# Editing a nanobody against a bacterial cyclophilin-like domain

Target, a bacterial cyclophilin-like domain-containing protein: MIKDMQIDGTVLDVEWENNNTVKELKEELKQGEVTIQLSKYSDFEQVGELGKTYSSSDKRITAEAGDIMLYSGNKIVVFYGANTWEYTRIGKIKNLSKEEIKRLLSNSDVVLKIKME

Starting nanobody, numbered sequentially rather than by an antibody scheme: QVQLQESGGGTVQPGGSLKLSCSAAPESGITIKAMGWFRQAPGQEREFVAGIRWSSVWTYYADSVKGRFTISRDNAMNAVYLQMNSVKAEDTAVYYCAAPTELGKPYRAESYNYWGQGTQVTVSS

Predicted starting complex, target first:
């Protein structure tokens, strides 16, 4: 199980999607940990490289603040605003308000860490 | 060709700490994409300890060392480190660093083409 996701030390409670992307990510996390430097892109997302390509089932989706998406098979995207594009869902942040998410993600580039215990 | 050189081995007491280093000297035109640490105790097969992709995005650990050992790399140098904390008698082994020509499964020795000469770690009271 994915048990610890953090952005700049802030612990996130993420509701994970049930799909092949998340299944593959969980298998890698059984043996590894990921630390991703994210970068602000436009006024609605932080994006970073996952370091490998995952199975995806992209659909045209309107993402909103708190959504976590796979983009182009190899990038993780964490939203603090809205955008409509081709994504595969990874999960959704549940323990922060949209205002808290925007504060966390809109000011500077952040570091995402994911691990299992 | 990539030449790998381990250092930092020695004797340490149970519960203590030790930091291993591996420097890599690739020939011109060769890019190192990952590094791993393996170990071998007398009479045992070589076993995976830890691995890191050169981007530093992914790190990997054997269950036996998870939470105690940390792999890292120097962004300015072709070097990888293994910080060993809370060491146990079963950590006694020759430690080898290794690098692949192409990315593969990090825990499989078959994924690695270049190997160092090894450095001895001995955990004894």
């Amino acid at each position: 199980m994915i048990k610890d996701m953090q952005i700049d030390g802030t612990v996130l409670d993420v509701e994970w999607e049930n799909n092949n992307t998340v299944k593959e990510l969980k298998e890698e996390l059984k043996q590894g940990e990921v630390t991703i430097q994210l970068s602000k892109y436009s006024d609605f997302e932080q994006v970073g490289e996952l370091g490998k390509t995952y199975s995806s089932s992209d659909k045209r989706i309107t993402a909103e603040a708190g959504d976590i998406m796979l983009y182009s098979g190899n990038k993780i995207v964490v939203f603090y605003g809205a955008n409509t594009w081709e994504y595969t869902r990874i999960g959704k942040i549940k323990n922060l308000s949209k205002e808290e998410i925007k504060r966390l993600l809109s000011n500077s580039d952040v570091v995402l860490k994911i691990k299992m215990e | 060709q990539v030449q790998l050189q381990e250092s930092g081995g020695g004797t340490v007491q149970p519960g203590g700490s030790l930091k291993l280093s591996c420097s890599a000297a690739p020939e011109s035109g060769i890019t190192i994409k990952a590094m791993g640490w393996f170990r071998q105790a007398p009479g045992q097969e070589r076993e995976f300890v830890a691995g890191i992709r050169w981007s530093s995005v992914w790190t990997y650990y054997a269950d036996s060392v998870k939470g105690r050992f940390t792999i890292s790399r120097d962004n300015a140098m072709n070097a990888v480190y293994l910080q060993m904390n809370s060491v146990k008698a079963e950590d006694t082994a020759v430690y080898y660093c290794a690098a692949p020509t192409e990315l593969g499964k990090p825990y499989r020795a078959e994924s690695y083409n270049y190997w160092g000469q090894g450095t001895q770690v001995t955990v004894s009271s």

The site comprised a helical stretch of the target (Leu25 to Gln31), the following strand (Gly32 to Ile36) and the region from Glu49 to Lys52. In the nanobody's CDR2, Val57 and Thr59 formed backbone hydrogen bonds with the strand, while Trp58 and Tyr60 packed against both helix and strand. All structures and binding effects here are computed estimates, and none was measured. Each mutant was compared with the reference, the best design up to that point.

## Asn56 and Ile57

Asparagine in place of Ser56, with isoleucine in place of Val57, was a predicted regression from the reference. Binder Val57 had hydrogen-bonded to target Thr35 through its backbone, and Ser56 had lacked a stable contact. The mutant could not be placed reliably, leaving the cause unclear.

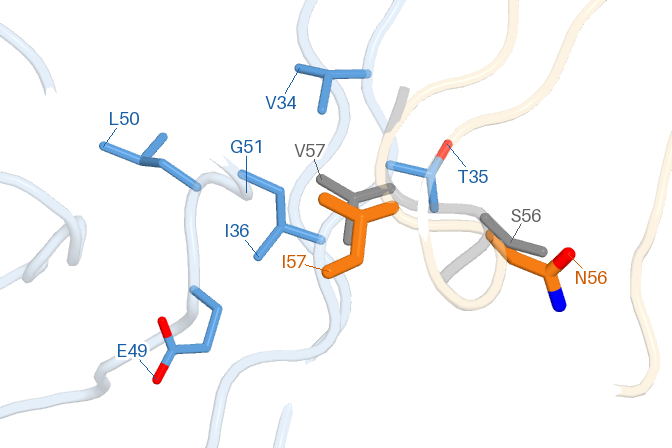
Binder Asn56 and Ile57 near target Thr35 and Leu50, with old side chains gray, new ones orange and target residues blue. Only one of the repeated predictions is pictured each time, with dashes for its possible hydrogen bonds; the text goes by what most predictions agree on, which may be fewer bonds.

## Glu53 and Ile107

The mutant with glutamate in place of Arg53 and isoleucine in place of Tyr107 was expected to bind much less strongly. No dependable binding geometry emerged. Binder Tyr107 had rested on target Gln31, and Arg53 had grazed target Glu28, which might repel a glutamate.

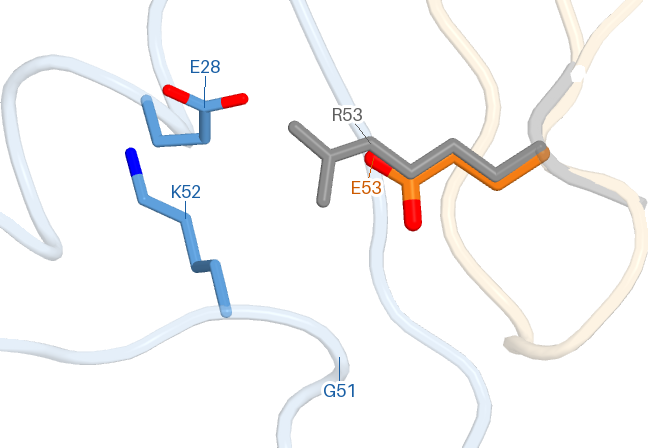
Binder Glu53, overlaid on the earlier pose, near target Glu28, Gly51 and Lys52.

## Ala56 and Phe60

With alanine in place of Ser56 and phenylalanine in place of Tyr60, the nanobody was predicted to bind far better. Binder Ala56 gained packing on target Leu50, a plausible partner for a methyl group. Phe60 stayed against target Glu28 and Gly32, though without tyrosine's hydrogen bond to Glu28. Both edits removed a hydroxyl, perhaps making burial easier. This mutant became the reference.

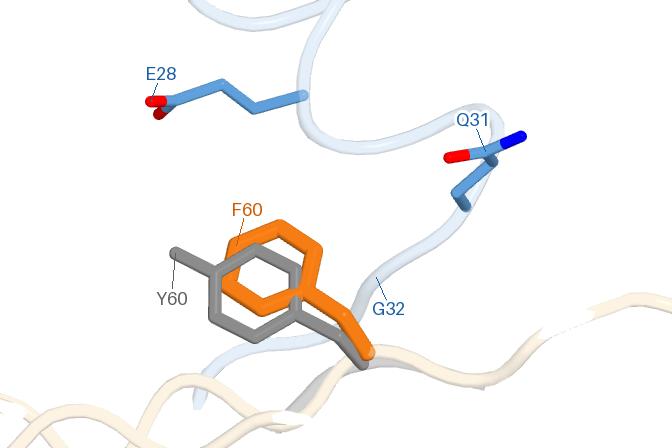
Phenylalanine in place of binder Tyr60, beside target Glu28, Gln31 and Gly32.

## Tyr60 and Leu106

Tyrosine in place of Phe60, with leucine in place of Pro106, lowered predicted affinity. Binder Tyr60 recovered its hydrogen bond to target Glu28 and its packing on Gln31, while position 106 had no lasting contact in either form. These gains did not explain the decline; the cost of burying a hydroxyl or loosening CDR3 might.

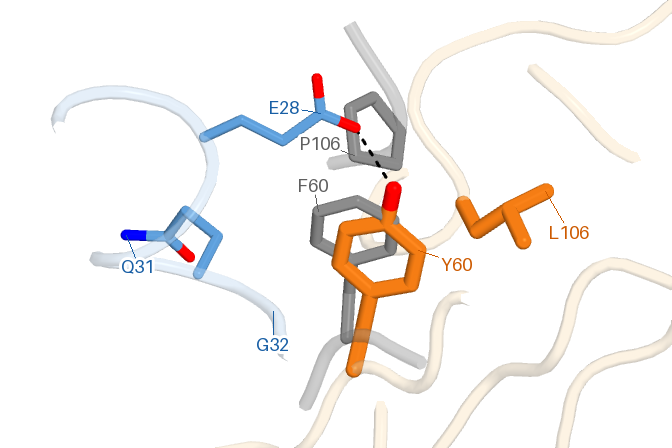
Binder Tyr60 and Leu106, with target Glu28, Gln31 and Gly32.

## Met60 and Arg103

Methionine in place of Phe60, with arginine in place of Leu103, was a large computed step back. The mutant's placement was uncertain. Flexible methionine may have substituted poorly for the ring lying on target Glu28 and Gly32, or arginine may have been repelled by target Lys52, which binder Leu103 had brushed.

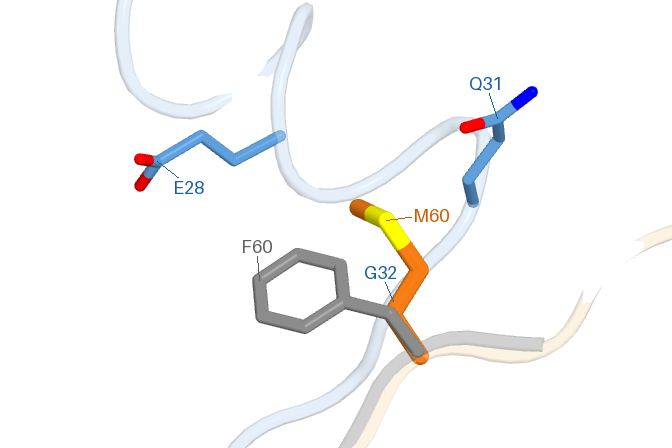
Binder Met60, overlaid on the earlier pose, near target Glu28, Gln31 and Gly32.

## Leu58 and Asn60

The mutant with leucine in place of Trp58 and asparagine in place of Phe60 was expected to bind much more weakly. It had no convincing pose. Binder Trp58 had covered target Leu25, Glu28, Leu29 and Val34 and hydrogen-bonded to the Leu50 backbone. Removing both aromatic side chains presumably stripped away much of the interface's core.

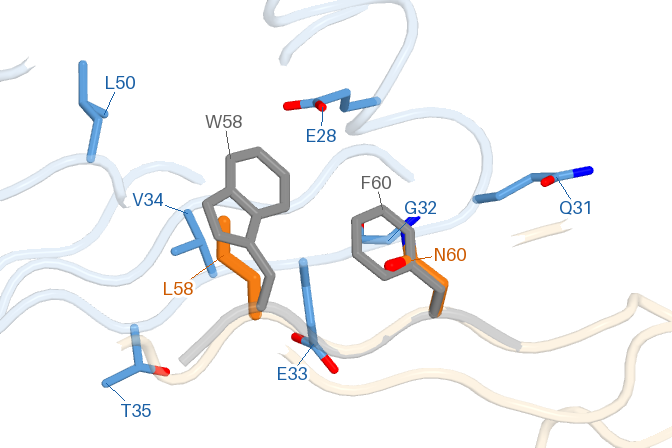
Binder Leu58 and Asn60, overlaid on the earlier pose, near target Glu28, Val34 and Leu50.

## Leu59 and Trp107

With leucine in place of Thr59 and tryptophan in place of Tyr107, the nanobody bound better in the model. Binder Leu59 kept the backbone hydrogen bond to target Glu33. Whereas Tyr107 had only skimmed target Gln31 in the reference, the larger Trp107 lay against Glu27, Glu28 and Gln31. Binder Lys105 also gained a salt bridge with target Glu27. Closer CDR3 contact with the helix may have helped, and both edits were carried forward.

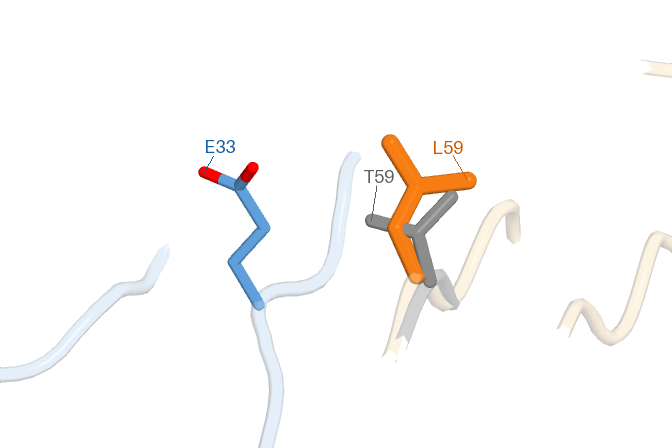
Leucine in place of binder Thr59, beside target Glu33.

## Thr56 and Trp105

Threonine in place of Ala56, with tryptophan in place of Lys105, sharply lowered predicted affinity. The complex could not be modelled with confidence. Tryptophan could not reproduce the salt bridge to target Glu27, and branched threonine may have fitted less easily against target Leu50.

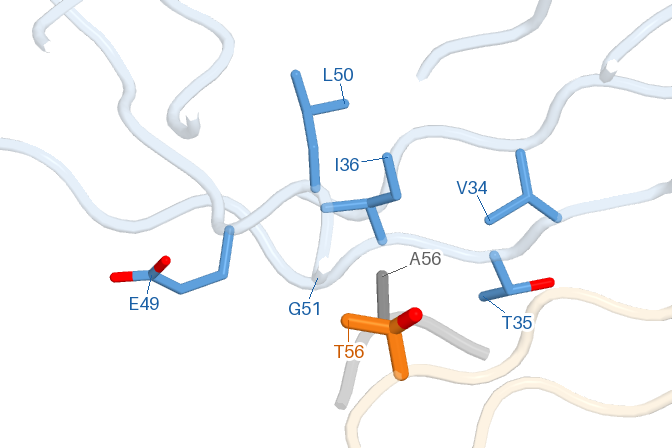
Threonine in place of binder Ala56, near target Ile36, Glu49 and Leu50.

## Phe54 and Val55

Phenylalanine in place of Trp54, with valine in place of Ser55, was a predicted improvement. Binder position 54 made no consistent contact before or after. Val55 packed on target Glu49 and Gly51, where serine had only brushed Gly51, and binder Ala56 additionally reached target Ile36. This snugger fit may have outweighed the loss of the hydrogen bond from binder Trp58 to target Leu50. The mutant became the reference.

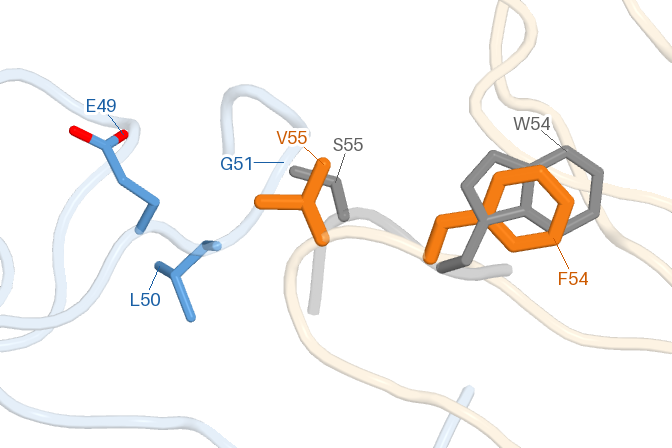
Binder Phe54 and Val55, with target Glu49, Leu50 and Gly51.

## Thr56 and Arg103

The mutant with threonine in place of Ala56 and arginine in place of Leu103 was expected to bind far less strongly. Binder Thr56 hydrogen-bonded to the backbone of target Glu49 but no longer packed on Ile36, and binder Val55 lost its packing. Arg103 lacked even leucine's glancing contacts. Threonine may have displaced the loop, although arginine could also have contributed.

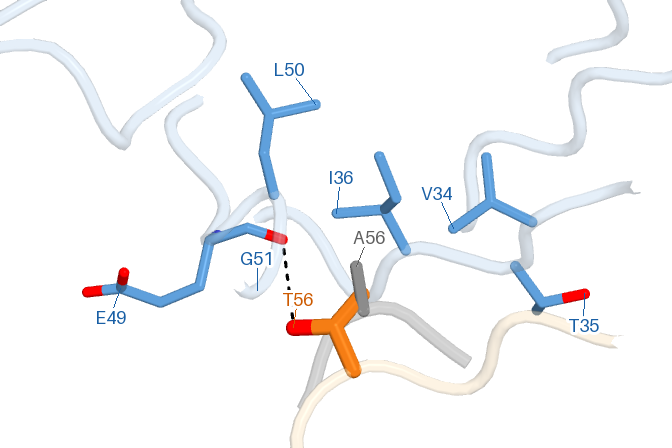
Binder Thr56, with target Ile36, Glu49 and Leu50.

## Thr59 and Tyr60

With threonine in place of Leu59 and tyrosine in place of Phe60, the nanobody was predicted to bind far worse. The backbone bond to target Glu33 survived, but binder Tyr60 lost the packing on target Glu28. Binder Tyr61 also lost a backbone bond to target Gln31, and Val55 and Ala56 each shed a contact, suggesting that CDR2 had shifted.

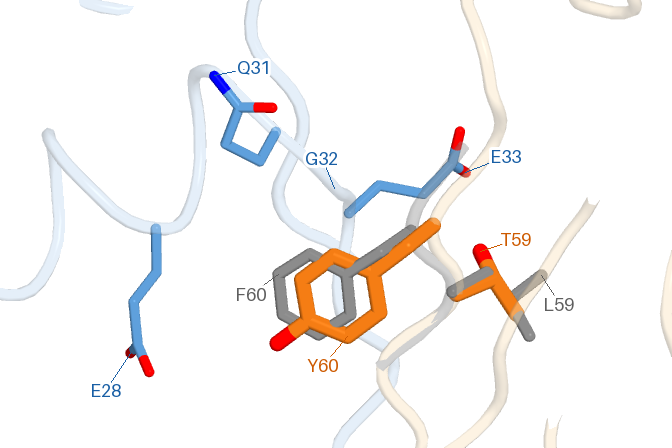
Binder Thr59 and Tyr60, beside target Glu28, Gln31, Gly32 and Glu33.

## Tyr53 and His55

Tyrosine in place of Arg53, with histidine in place of Val55, greatly reduced computed affinity. In the reference, binder Arg53 formed a salt bridge with target Glu28, despite the nearby positive charge of Lys52. Tyr53 scarcely reached Glu28, and His55 only grazed target Glu49 and Gly51. Either weakened contact could have been responsible.

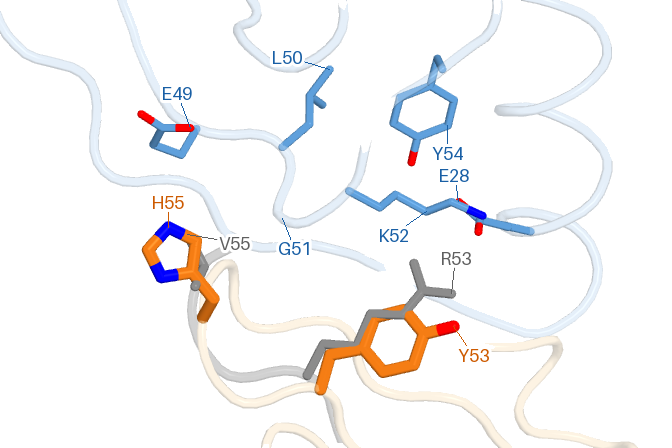
Binder Tyr53 and His55, near target Glu28, Glu49, Gly51 and Lys52.

## Asn33 and Tyr56

Asparagine in place of Lys33, with tyrosine in place of Ala56, was a large predicted regression. No reliable pose was obtained. Binder Lys33, in CDR1, had only skimmed target Gly51, so crowding by tyrosine against target Ile36 and Leu50 seemed the likelier cause.

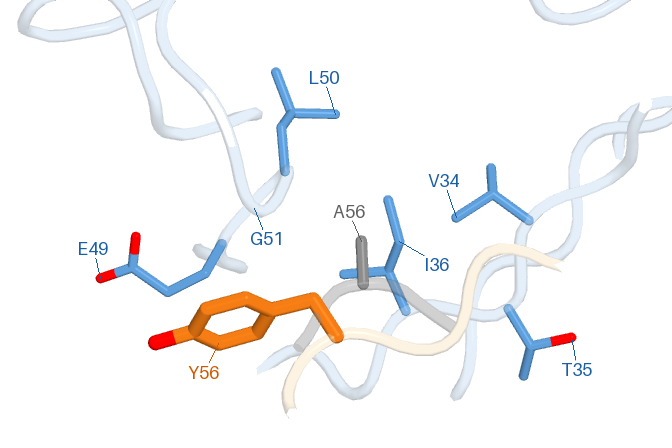
Tyrosine in place of binder Ala56, near target Ile36 and Leu50.

## Leu55 and Arg58

The mutant with leucine in place of Val55 and arginine in place of Trp58 was expected to bind much less tightly. Its position on the target was unresolved. A charged side chain was probably ill-suited to the surface around target Leu29 and Val34 that tryptophan had covered, though leucine's share was unknown.

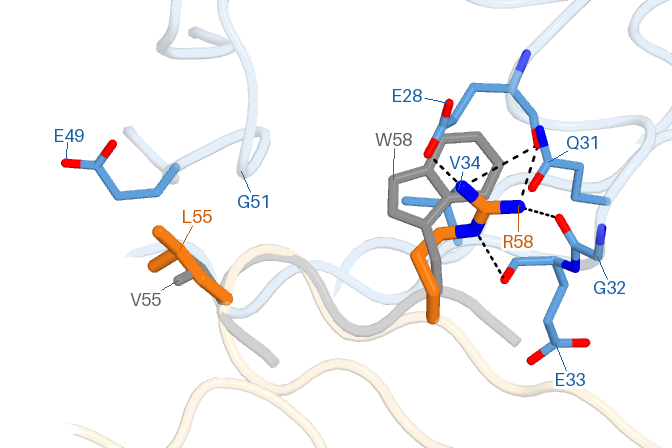
Binder Leu55 and Arg58, with target Glu28, Val34, Glu49 and Gly51.

## Pro57 and Thr103

With proline in place of Val57 and threonine in place of Leu103, the nanobody bound worse in the model. Binder Pro57 retained a backbone hydrogen bond to target Thr35, and Thr103 settled against target Lys52. However, binder Ala56 lost its packing on target Ile36 and Leu50, perhaps because proline constrained the loop.

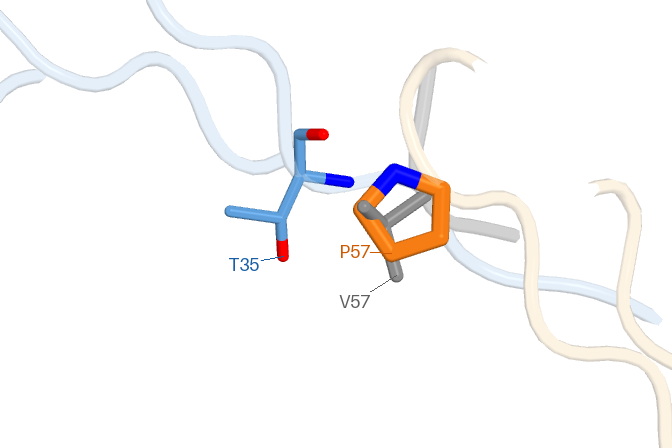
Proline in place of binder Val57, beside target Thr35.

## The resulting design

The best design carried Phe54, Val55, Ala56, Leu59, Phe60 and Trp107. It had a confidently modelled interface and was predicted to bind far better than the starting nanobody.

Final sequence: QVQLQESGGGTVQPGGSLKLSCSAAPESGITIKAMGWFRQAPGQEREFVAGIRFVAVWLFYADSVKGRFTISRDNAMNAVYLQMNSVKAEDTAVYYCAAPTELGKPWRAESYNYWGQGTQVTVSS

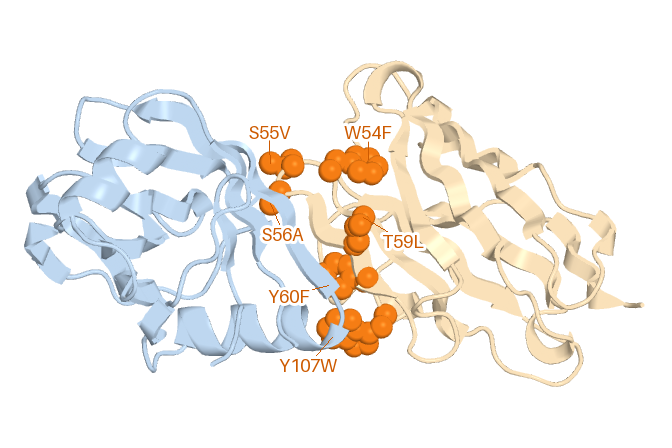
The final complex, with the target pale blue, the binder pale orange and side chains that differ from the start as orange spheres.

## What the predictions favored

The predictions favored a CDR2 whose backbone paired with target Thr35, Glu33 and Gln31 through binder positions 57, 59 and 61. Aromatic side chains formed the core: Trp58 over target Leu29 and Val34, and Phe60 along Glu28, Gln31 and Gly32. Compact nonpolar residues suited the end of the loop, with Val55 against target Glu49 and Gly51, and Ala56 against Ile36 and Leu50. Around this core, binder Arg53 and Lys105 supplied positive partners for target Glu28 and Glu27, and Trp107 rested on Gln31.

The edits to avoid appeared to be polar or bulky residues at binder position 56, loss of the rings at 58 or 60, tyrosine at 60, removal of the charges at 53 or 105, and arginine at 103. Because every mutant combined two edits, these individual preferences remained inferences.